Interviewer: The target is a bacterial DUF2442 domain-containing protein: MQTTKPLTATGIRTSPAGLTIELENRAISIAWDSCSPRLIGATPEQRCEAALSPGGYGIHWPLLDEDLSIAWLAKQAAIN

The starting nanobody, numbered sequentially along its chain, is: QVQLVETGGGLVQPGGSLRLSCTASGFTVEDSFMNWVRQAPGKGLEWLSLIFGDDGYTSYADSVKGRFTISRDNAKNTLYLQMNSLQPDDTAVYFCARSIFWDEGSKEAIYDHWGQGTQVTVSS

Modelled complex:
């Protein structure tokens, strides 16, 4: 059984509508309500302060102490 | 309570124009991924267009690009679809819908709320 490499992002953007994850050849946008409970209750400032990990595997929100995997975010949205 | 109400449908001749409106309540259009989707008689749902973000990013299906324009009036919490150069194949029920996911590459979305739709009929 062949494992797939984790999905990685080249960038992220935030807006009032949600999180946009930039991939190599496309972007995925996810409403805040579909990201995590901490992000649902967050202020615009808390949501906006987000950092992509050096390898592009995850996002950290320091004001919320929240970490989410790029692969998990993309998979959760697609499953729904 | 989230609610979407489409208006502006009707009968129009080929080559004509029509503007659809979608008034939202229970949430803010400016803070949402807003879509137009249509369903022709006997066919599945066809995504047409999306608008979101502070800058009003837009995207269109190839079938309507250049003819249809999505816009919004954030002060009125209302979404619009300007449809030009209408042809009989554009005959459908048109829905406005809020989505929670959008993939720019595949132009696929996942919707959580729909309006009841408005009929557009293009016929000579």
């Amino acid at each position: 059984m062949q494992t797939t490499k984790p999905l990685t992002a080249t960038g992220i953007r935030t807006s009032p509508a949600g999180l946009t994850i930039e991939l190599e050849n496309r972007a995925i946008s996810i409403a805040w309500d579909s990201c995590s409970p901490r992000l649902i209750g967050a202020t615009p400032e808390q949501r906006c302060e987000a950092a992509l990990s050096p390898g592009g595997y995850g996002i950290h929100w320091p004001l919320l102490d929240e970490d989410l995997s790029i692969a998990w975010l993309a998979k959760q949205a697609a499953i729904n | 309570q989230v609610q979407l109400v489409e208006t502006g449908g009707g009968l129009v001749q080929p080559g004509g124009s029509l503007r659809l409106s979608c008034t939202a309540s229970g949430f803010t259009v400016e803070d949402s991924f807003m879509n137009w989707v249509r369903q022709a008689p006997g066919k599945g749902l066809e995504w047409l267009s999306l608008i979101f973000g502070d800058d009003g990013y837009t995207s269109y299906a190839d079938s309507v690009k250049g003819r249809f324009t999505i816009s919004r009036d954030n002060a009125k919490n209302t979404l619009y679809l300007q449809m030009n150069s209408l042809q009989p194949d554009d005959t459908a029920v048109y829905f406005c819908a809020r989505s929670i996911f959008w993939d720019e590459g595949s132009k696929e979305a996942i919707y959580d709320h729909w309006g009841q739709g408005t009929q557009v009929t293009v016929s000579s």

Designer: All structures and outcomes here are computed predictions, with no experimental check.

Interviewer: How does p.Asp103Glu compare with the starting design, our baseline?

Designer: Asp103, in the binder's CDR3 loop, forms a salt bridge with target Arg26. The candidate probably underperforms the baseline. It has no reliable placement on the target, but since the charge is unchanged, the extra length may be the problem.

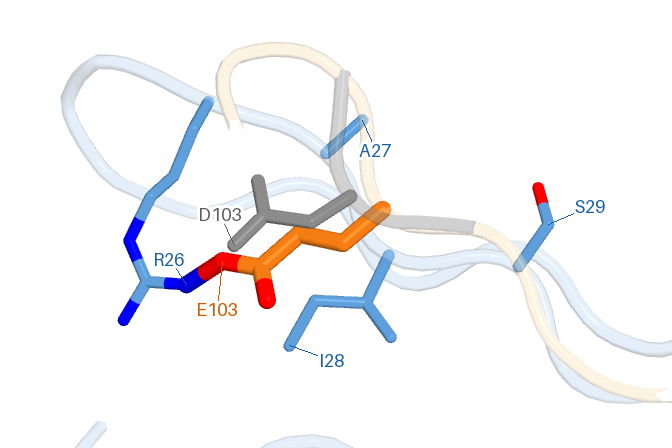
Binder p.Asp103Glu, old side chain gray and new orange, with target Arg26 to Ser29 in blue. Dashes in these pictures mark polar contacts in a single prediction; only those that persist from model to model count as bonds in the text.

Interviewer: Does p.Ser32Phe/p.Asp54Val disrupt the modelled association?

Designer: Ser32 in CDR1 grazes target Ala17, and Asp54 in CDR2 rests against target Pro16. Yes, association is predicted to suffer. No dependable complex emerges, and this pair alone cannot show which mutation is responsible.

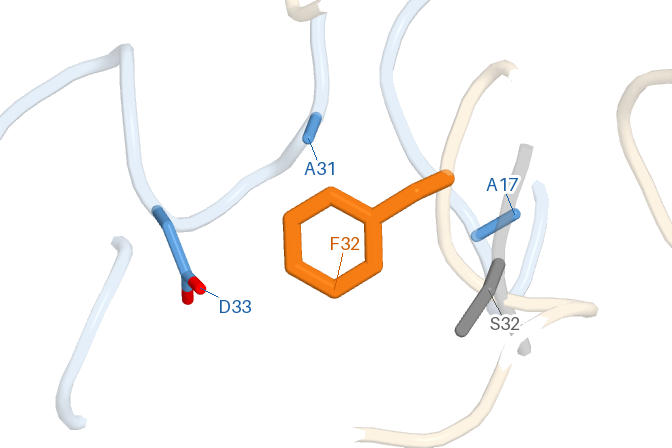
Binder p.Ser32Phe with target Ala17, Ala31 and Asp33.

Interviewer: Is the target predicted to be bound less tightly after p.Glu104Phe?

Designer: Glu104 in CDR3 hydrogen-bonds to the backbone of target Ala27 through both its backbone and its side chain. Yes, the predicted hold is weaker. The new contacts are uncertain, but phenylalanine cannot supply that side-chain bond, which may explain the loss.

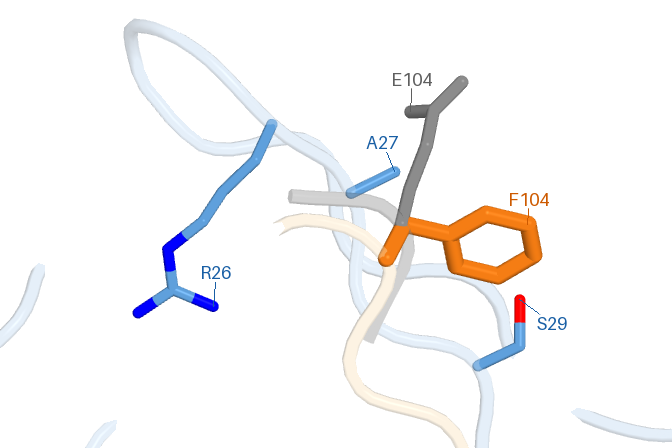
Binder p.Glu104Phe overlaid on the baseline pose, with target Arg26, Ala27 and Ser29.

Interviewer: Briefly, how does p.Ser32Phe fare alone?

Designer: Binder Ser32 only brushes target Ala17. The candidate is predicted to fare worse. Its position is unresolved, though I suspect there is too little room for a ring in place of the small serine.

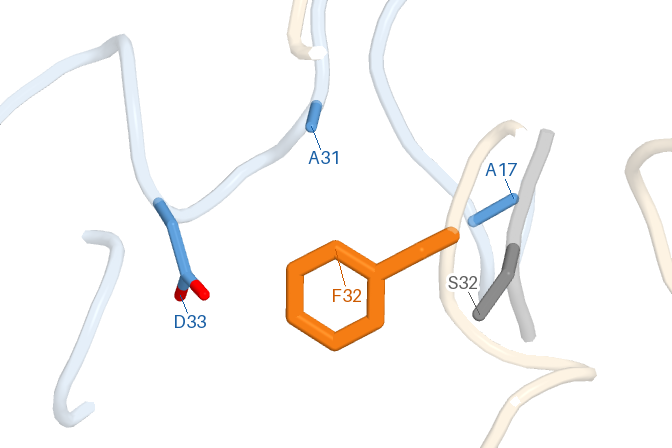
Binder p.Ser32Phe beside target Ala17, Ala31 and Asp33.

Interviewer: Is computed binding impaired by p.Gly53Val/p.Asp103Tyr?

Designer: Gly53 in CDR2 lightly touches target Ser15 and Ala17, while binder Asp103 pairs with target Arg26. Yes, predicted binding is impaired. With no trustworthy arrangement to inspect, both the lost charge and crowding at the former glycine are plausible causes.

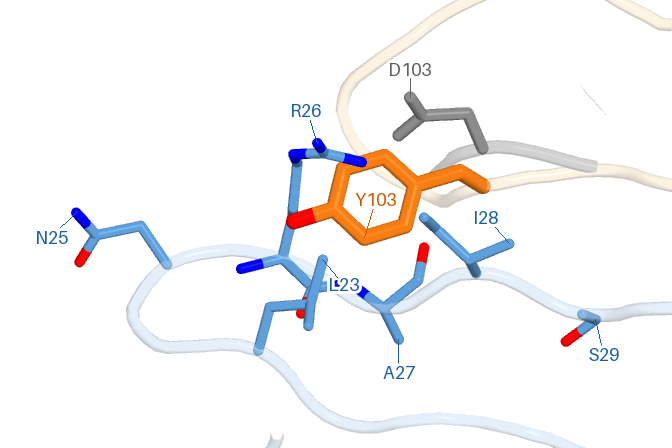
Binder p.Asp103Tyr overlaid on the baseline pose, with target Leu23 and Asn25 to Ser29.

Interviewer: Weigh p.Gly53Lys/p.Phe101Asn against the baseline.

Designer: Binder Gly53 skims target Ser15 and Ala17, and Phe101 in CDR3 lies against target Ile28 and Ala77. This probably underperforms the baseline. The binder finds no clear seat, perhaps because asparagine suits that nonpolar patch poorly, although the long lysine could also contribute.

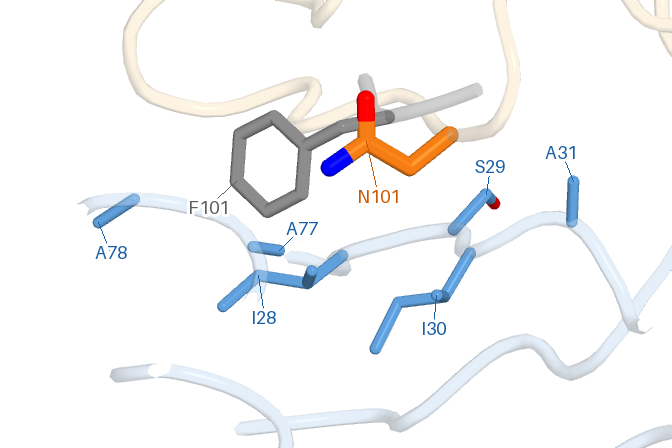
Binder p.Phe101Asn overlaid on the baseline pose, with target Ile28 to Ala31, Ala77 and Ala78.

Interviewer: Is p.Phe101Met expected to disrupt association?

Designer: This replaces the same ring against target Ile28 and Ala77. Yes, modelled association is disrupted. The geometry is uncertain, but methionine is also hydrophobic, so the patch may need the ring's broad, rigid shape.

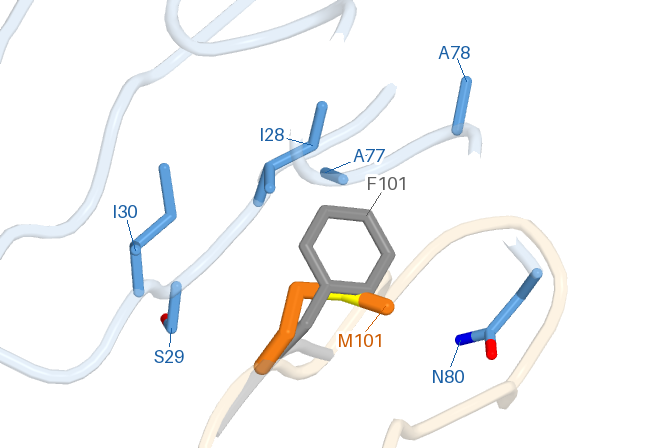
Binder p.Phe101Met with target Ile28 to Ile30, Ala77, Ala78 and Asn80.

Interviewer: Is the target expected to be held less tightly after p.Asp31Phe/p.Ile100Asn?

Designer: Asp31 in CDR1 touches target Pro16. Ile100 in CDR3 leans on target Ala31, and their backbones share a hydrogen bond. No, tighter binding is predicted, and this becomes the baseline.

Binder Phe31 stays on target Pro16. Binder Asn100 keeps the backbone bond and adds a hydrogen bond to target Ser34, while binder Phe101 now reaches target Ile30. An aromatic ring suits proline and an amide suits serine, so either mutation could be helping.

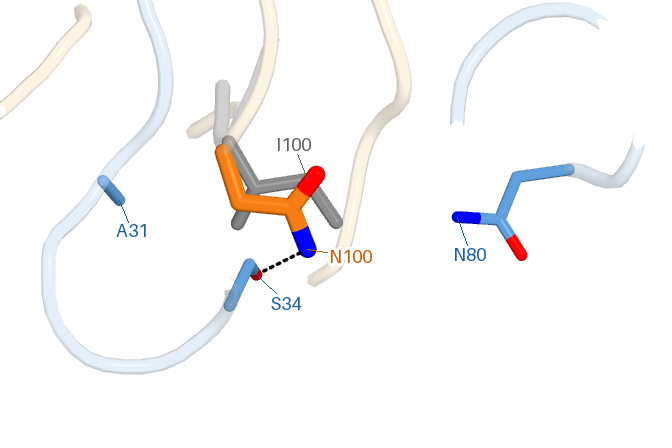
Binder p.Ile100Asn with target Ala31, Ser34 and Asn80.

Interviewer: How does p.Trp102Ser/p.Gly105Glu fare against that baseline?

Designer: In CDR3, Trp102 bonds backbone to backbone with target Ser29, and Gly105 grazes target Arg26 and Ala27. It fares far worse in the prediction. No convincing complex forms. Serine could make the same backbone bond, so lost bulk or an altered loop shape may be responsible.

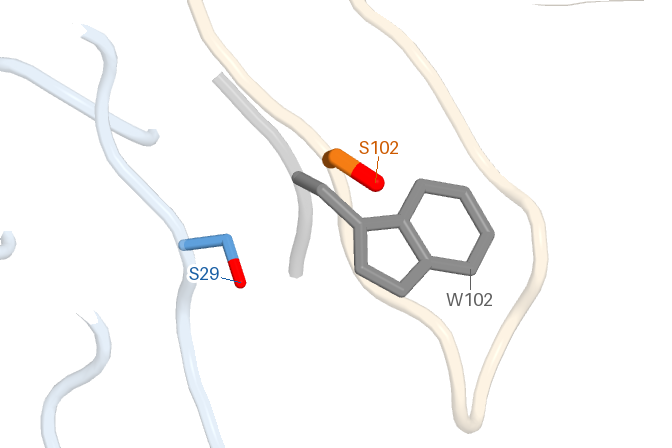
Binder p.Trp102Ser with target Ser29.

Interviewer: Is modelled binding impaired by p.Phe101Asn/p.Asp103Glu?

Designer: Binder Phe101 covers target Ile28, Ile30 and Ala77, and binder Asp103 has its salt bridge to target Arg26. Yes, predicted binding is severely impaired. The new contacts cannot be trusted, but the glutamate was already unfavorable alone, and removing the ring probably adds to that.

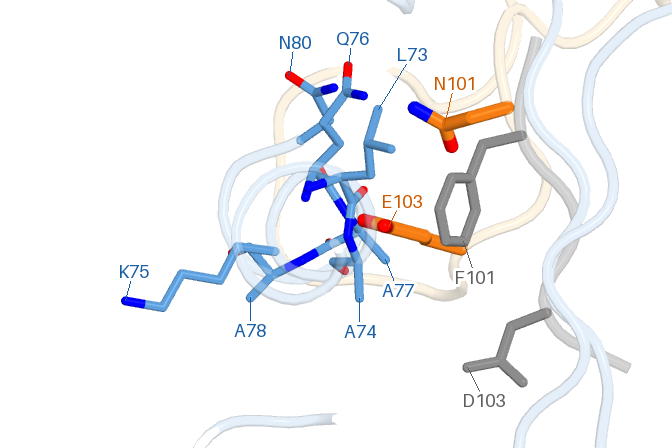
Binder p.Phe101Asn/p.Asp103Glu overlaid on the baseline pose, with target Leu73 to Ala78 and Asn80.

Interviewer: Evaluate p.Gly105Ser against the baseline.

Designer: Binder Gly105 scarcely meets target Arg26 and Ala27. The candidate probably matches the baseline, so glycine stays. Serine settles against target Arg26, but that added contact apparently contributes little.

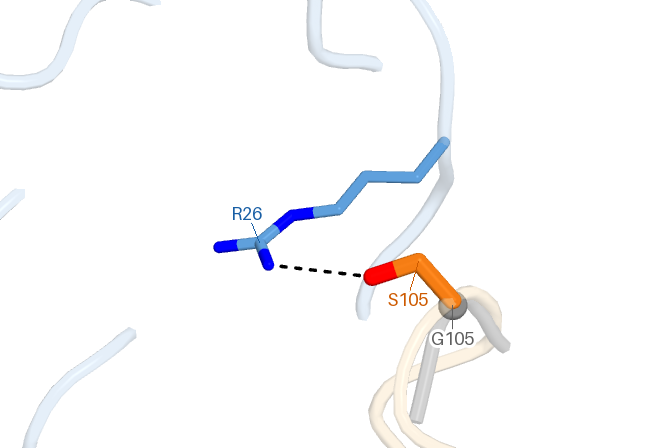
Binder p.Gly105Ser with target Arg26.

Interviewer: Does p.Asn100Ser/p.Glu104Phe disrupt the computed association?

Designer: Binder Asn100 hydrogen-bonds to target Ala31 and Ser34, and binder Glu104 to target Ala27. Yes, association is predicted to be badly disrupted. There is no reliable pose. The phenylalanine was unfavorable by itself, so the serine's share is unknown.

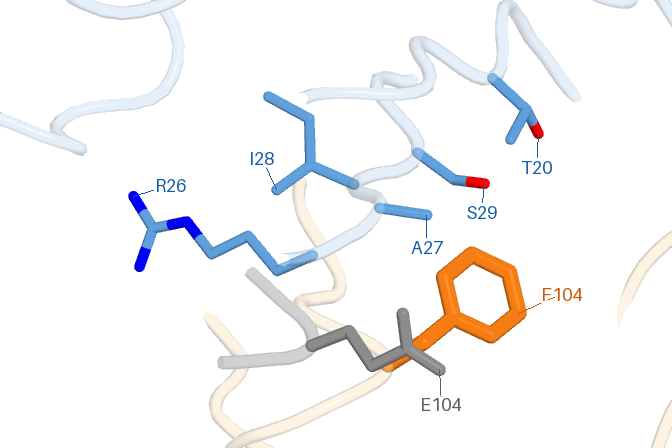
Binder p.Glu104Phe with target Thr20 and Arg26 to Ser29.

Interviewer: Will predicted binding be looser after p.Phe52Tyr/p.Asn100Phe?

Designer: Phe52 in CDR2 sits against target Ser29, and binder Asn100 bonds to target Ala31 and Ser34. Yes, it is expected to be looser.

Binder Tyr52 touches target Ala17 and hydrogen-bonds to target Ser29, and binder Phe33 and Trp102 gain packing. Binder Phe100 keeps the backbone bond but merely rests on target Ser34. Binder Phe101 also loses target Ile30, and binder Glu104 its side-chain bond to target Ala27. The losses seem to outweigh the gains.

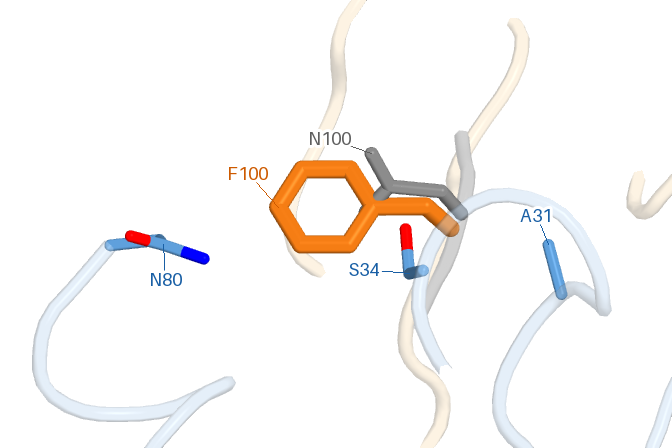
Binder p.Asn100Phe with target Ala31, Ser34 and Asn80.

Interviewer: How does p.Gly53Arg/p.Asp54Phe fare?

Designer: In this baseline, binder Gly53 just reaches target Ala17, and binder Asp54 brushes target Ser15 and Pro16. It is predicted to fare far worse. Its placement is unclear. Arginine may not fit where glycine does, but its effect is not isolated.

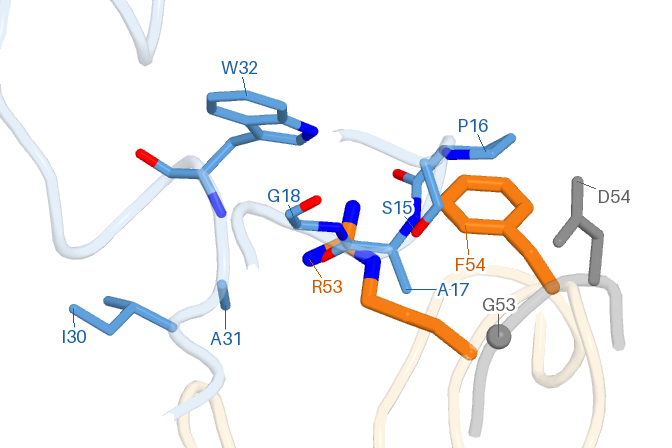
Binder p.Gly53Arg/p.Asp54Phe overlaid on the baseline pose, with target Ser15 to Gly18 and Ile30 to Trp32.

Interviewer: Is p.Asp54Tyr expected to impair binding?

Designer: Binder Asp54 makes only glancing contact with target Ser15 and Pro16. Predicted binding is enhanced, and the mutation joins the baseline. Tyrosine packs against target Pro16, and Ile110 in CDR3 gains contact with target Ala77. An aromatic face probably covers the nonpolar proline ring better than a short, charged side chain does.

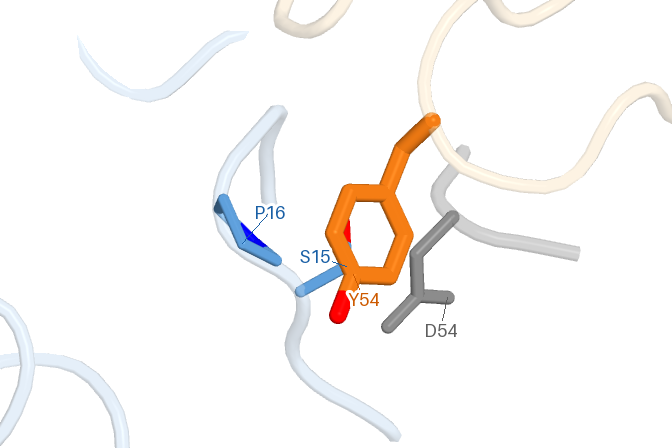
Binder p.Asp54Tyr with target Ser15 and Pro16.

Interviewer: How does p.Tyr54Phe/p.Asn100Thr compare with that baseline?

Designer: Binder Tyr54 lies on target Pro16, while binder Asn100 bonds to target Ala31 and both touches and hydrogen-bonds to target Ser34. This probably falls far short of the baseline.

Binder Phe54 retains the proline contact. Binder Thr100 keeps the backbone bond and leans on target Ala31 but loses Ser34, and binder Asp103 leaves target Ile28. The lost serine bond is a likely cause, though the missing tyrosine hydroxyl may matter too.

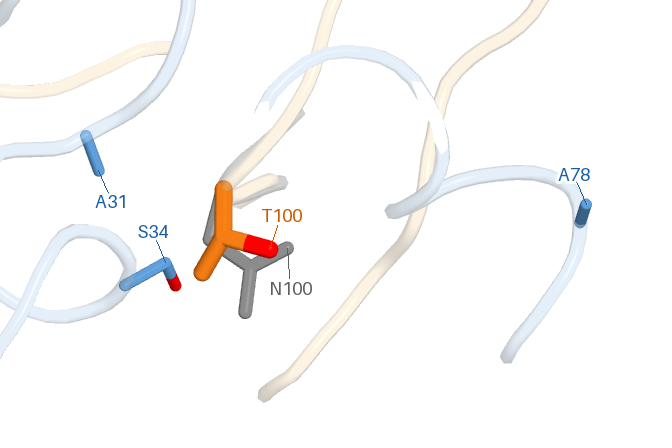
Binder p.Asn100Thr with target Ala31, Ser34 and Ala78.

Interviewer: Is p.Phe31Leu/p.Ser32Met predicted to disrupt association?

Designer: Binder Phe31 rests on target Pro16, and binder Ser32 skims target Ala17. Yes, computed association is greatly disrupted. Without a credible pose, I can only suggest lost aromatic packing, excess bulk at binder position 32, or both.

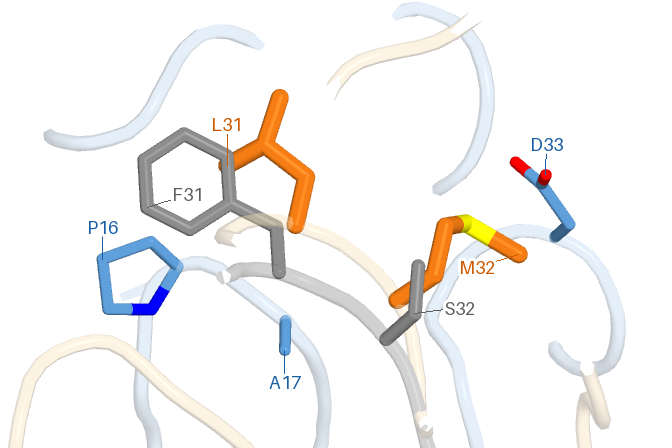
Binder p.Phe31Leu/p.Ser32Met with target Pro16, Ala17 and Asp33.

Interviewer: Is the target expected to be bound less tightly after p.Phe52Ile/p.Glu104Asp?

Designer: Binder Phe52 contacts target Ser29, and binder Glu104 touches and hydrogen-bonds to target Ala27. No, it is predicted to be held more tightly, so both mutations enter the baseline.

Binder Ile52 only grazes target Ala17 and Ser29. Binder Asp104 preserves the bonds to target Ala27 and adds packing against target Arg26. The shorter acid may fit more snugly beside that arginine, but neither mutation is tried alone.

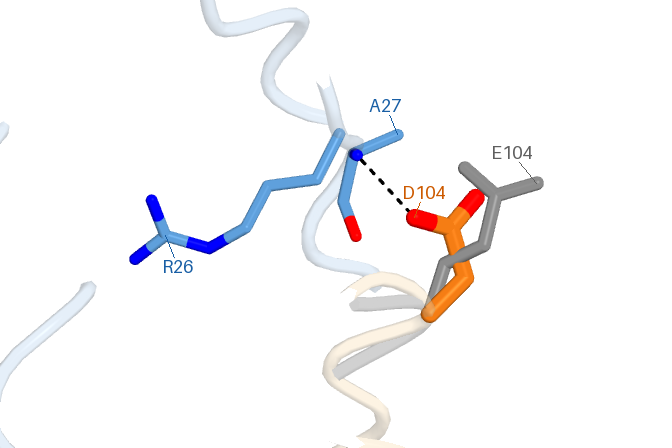
Binder p.Glu104Asp with target Arg26 and Ala27.

Interviewer: How does p.Asp103Leu fare?

Designer: Binder Asp103 forms the salt bridge to target Arg26 and touches target Ile28. The candidate is predicted to fare far worse. It cannot be placed with confidence. Leucine is branched like aspartate but uncharged, which suggests the salt bridge matters.

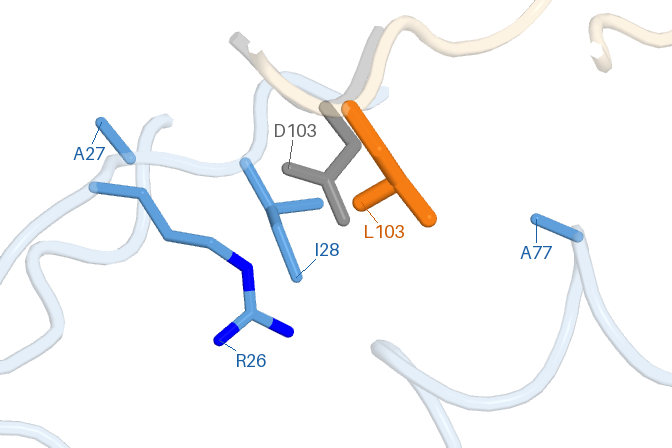
Binder p.Asp103Leu overlaid on the baseline pose, with target Arg26 to Ile28 and Ala77.

Interviewer: Which design comes out best overall?

Designer: The one carrying p.Asp31Phe/p.Phe52Ile/p.Asp54Tyr/p.Ile100Asn/p.Glu104Asp. It is predicted to be far better than the start, with moderate confidence in its interface.

Its sequence is: QVQLVETGGGLVQPGGSLRLSCTASGFTVEFSFMNWVRQAPGKGLEWLSLIIGYDGYTSYADSVKGRFTISRDNAKNTLYLQMNSLQPDDTAVYFCARSNFWDDGSKEAIYDHWGQGTQVTVSS

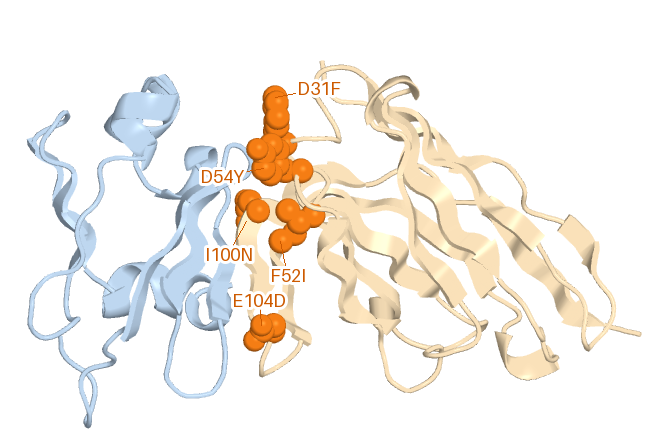
The whole final complex, target pale blue and binder pale orange, with side chains that differ from the start as orange spheres.

Interviewer: What does this target want from a binder?

Designer: The predictions favor a CDR3 whose backbone pairs with target Ala27, Ser29 and Ala31, through binder positions 104, 102 and 100. Along it, they favor Asn100 for bonding to target Ser34, Phe101 for the patch spanning target Ile28, Ile30 and the helix around Ala77, and Asp103 for target Arg26. They also favor an acid at binder position 104. The support for Asn100, Asp104 and Ile52, and for keeping Trp102, comes only from paired mutations.

Around target Pro16, they favor aromatic binder residues, with firmer evidence for Tyr54 than for Phe31. Binder Phe33, against target Ala17 and Ser29 to Ala31, and binder Ile110, against target Gln76, Ala77 and Asn80, add packing but are never varied.

On the binder, the predictions argue against lengthening or neutralizing Asp103, removing the Phe101 ring, or placing a bulky residue at 32 or a phenylalanine at 104. Gly53 is probably best left alone as well, although every replacement there comes with another mutation.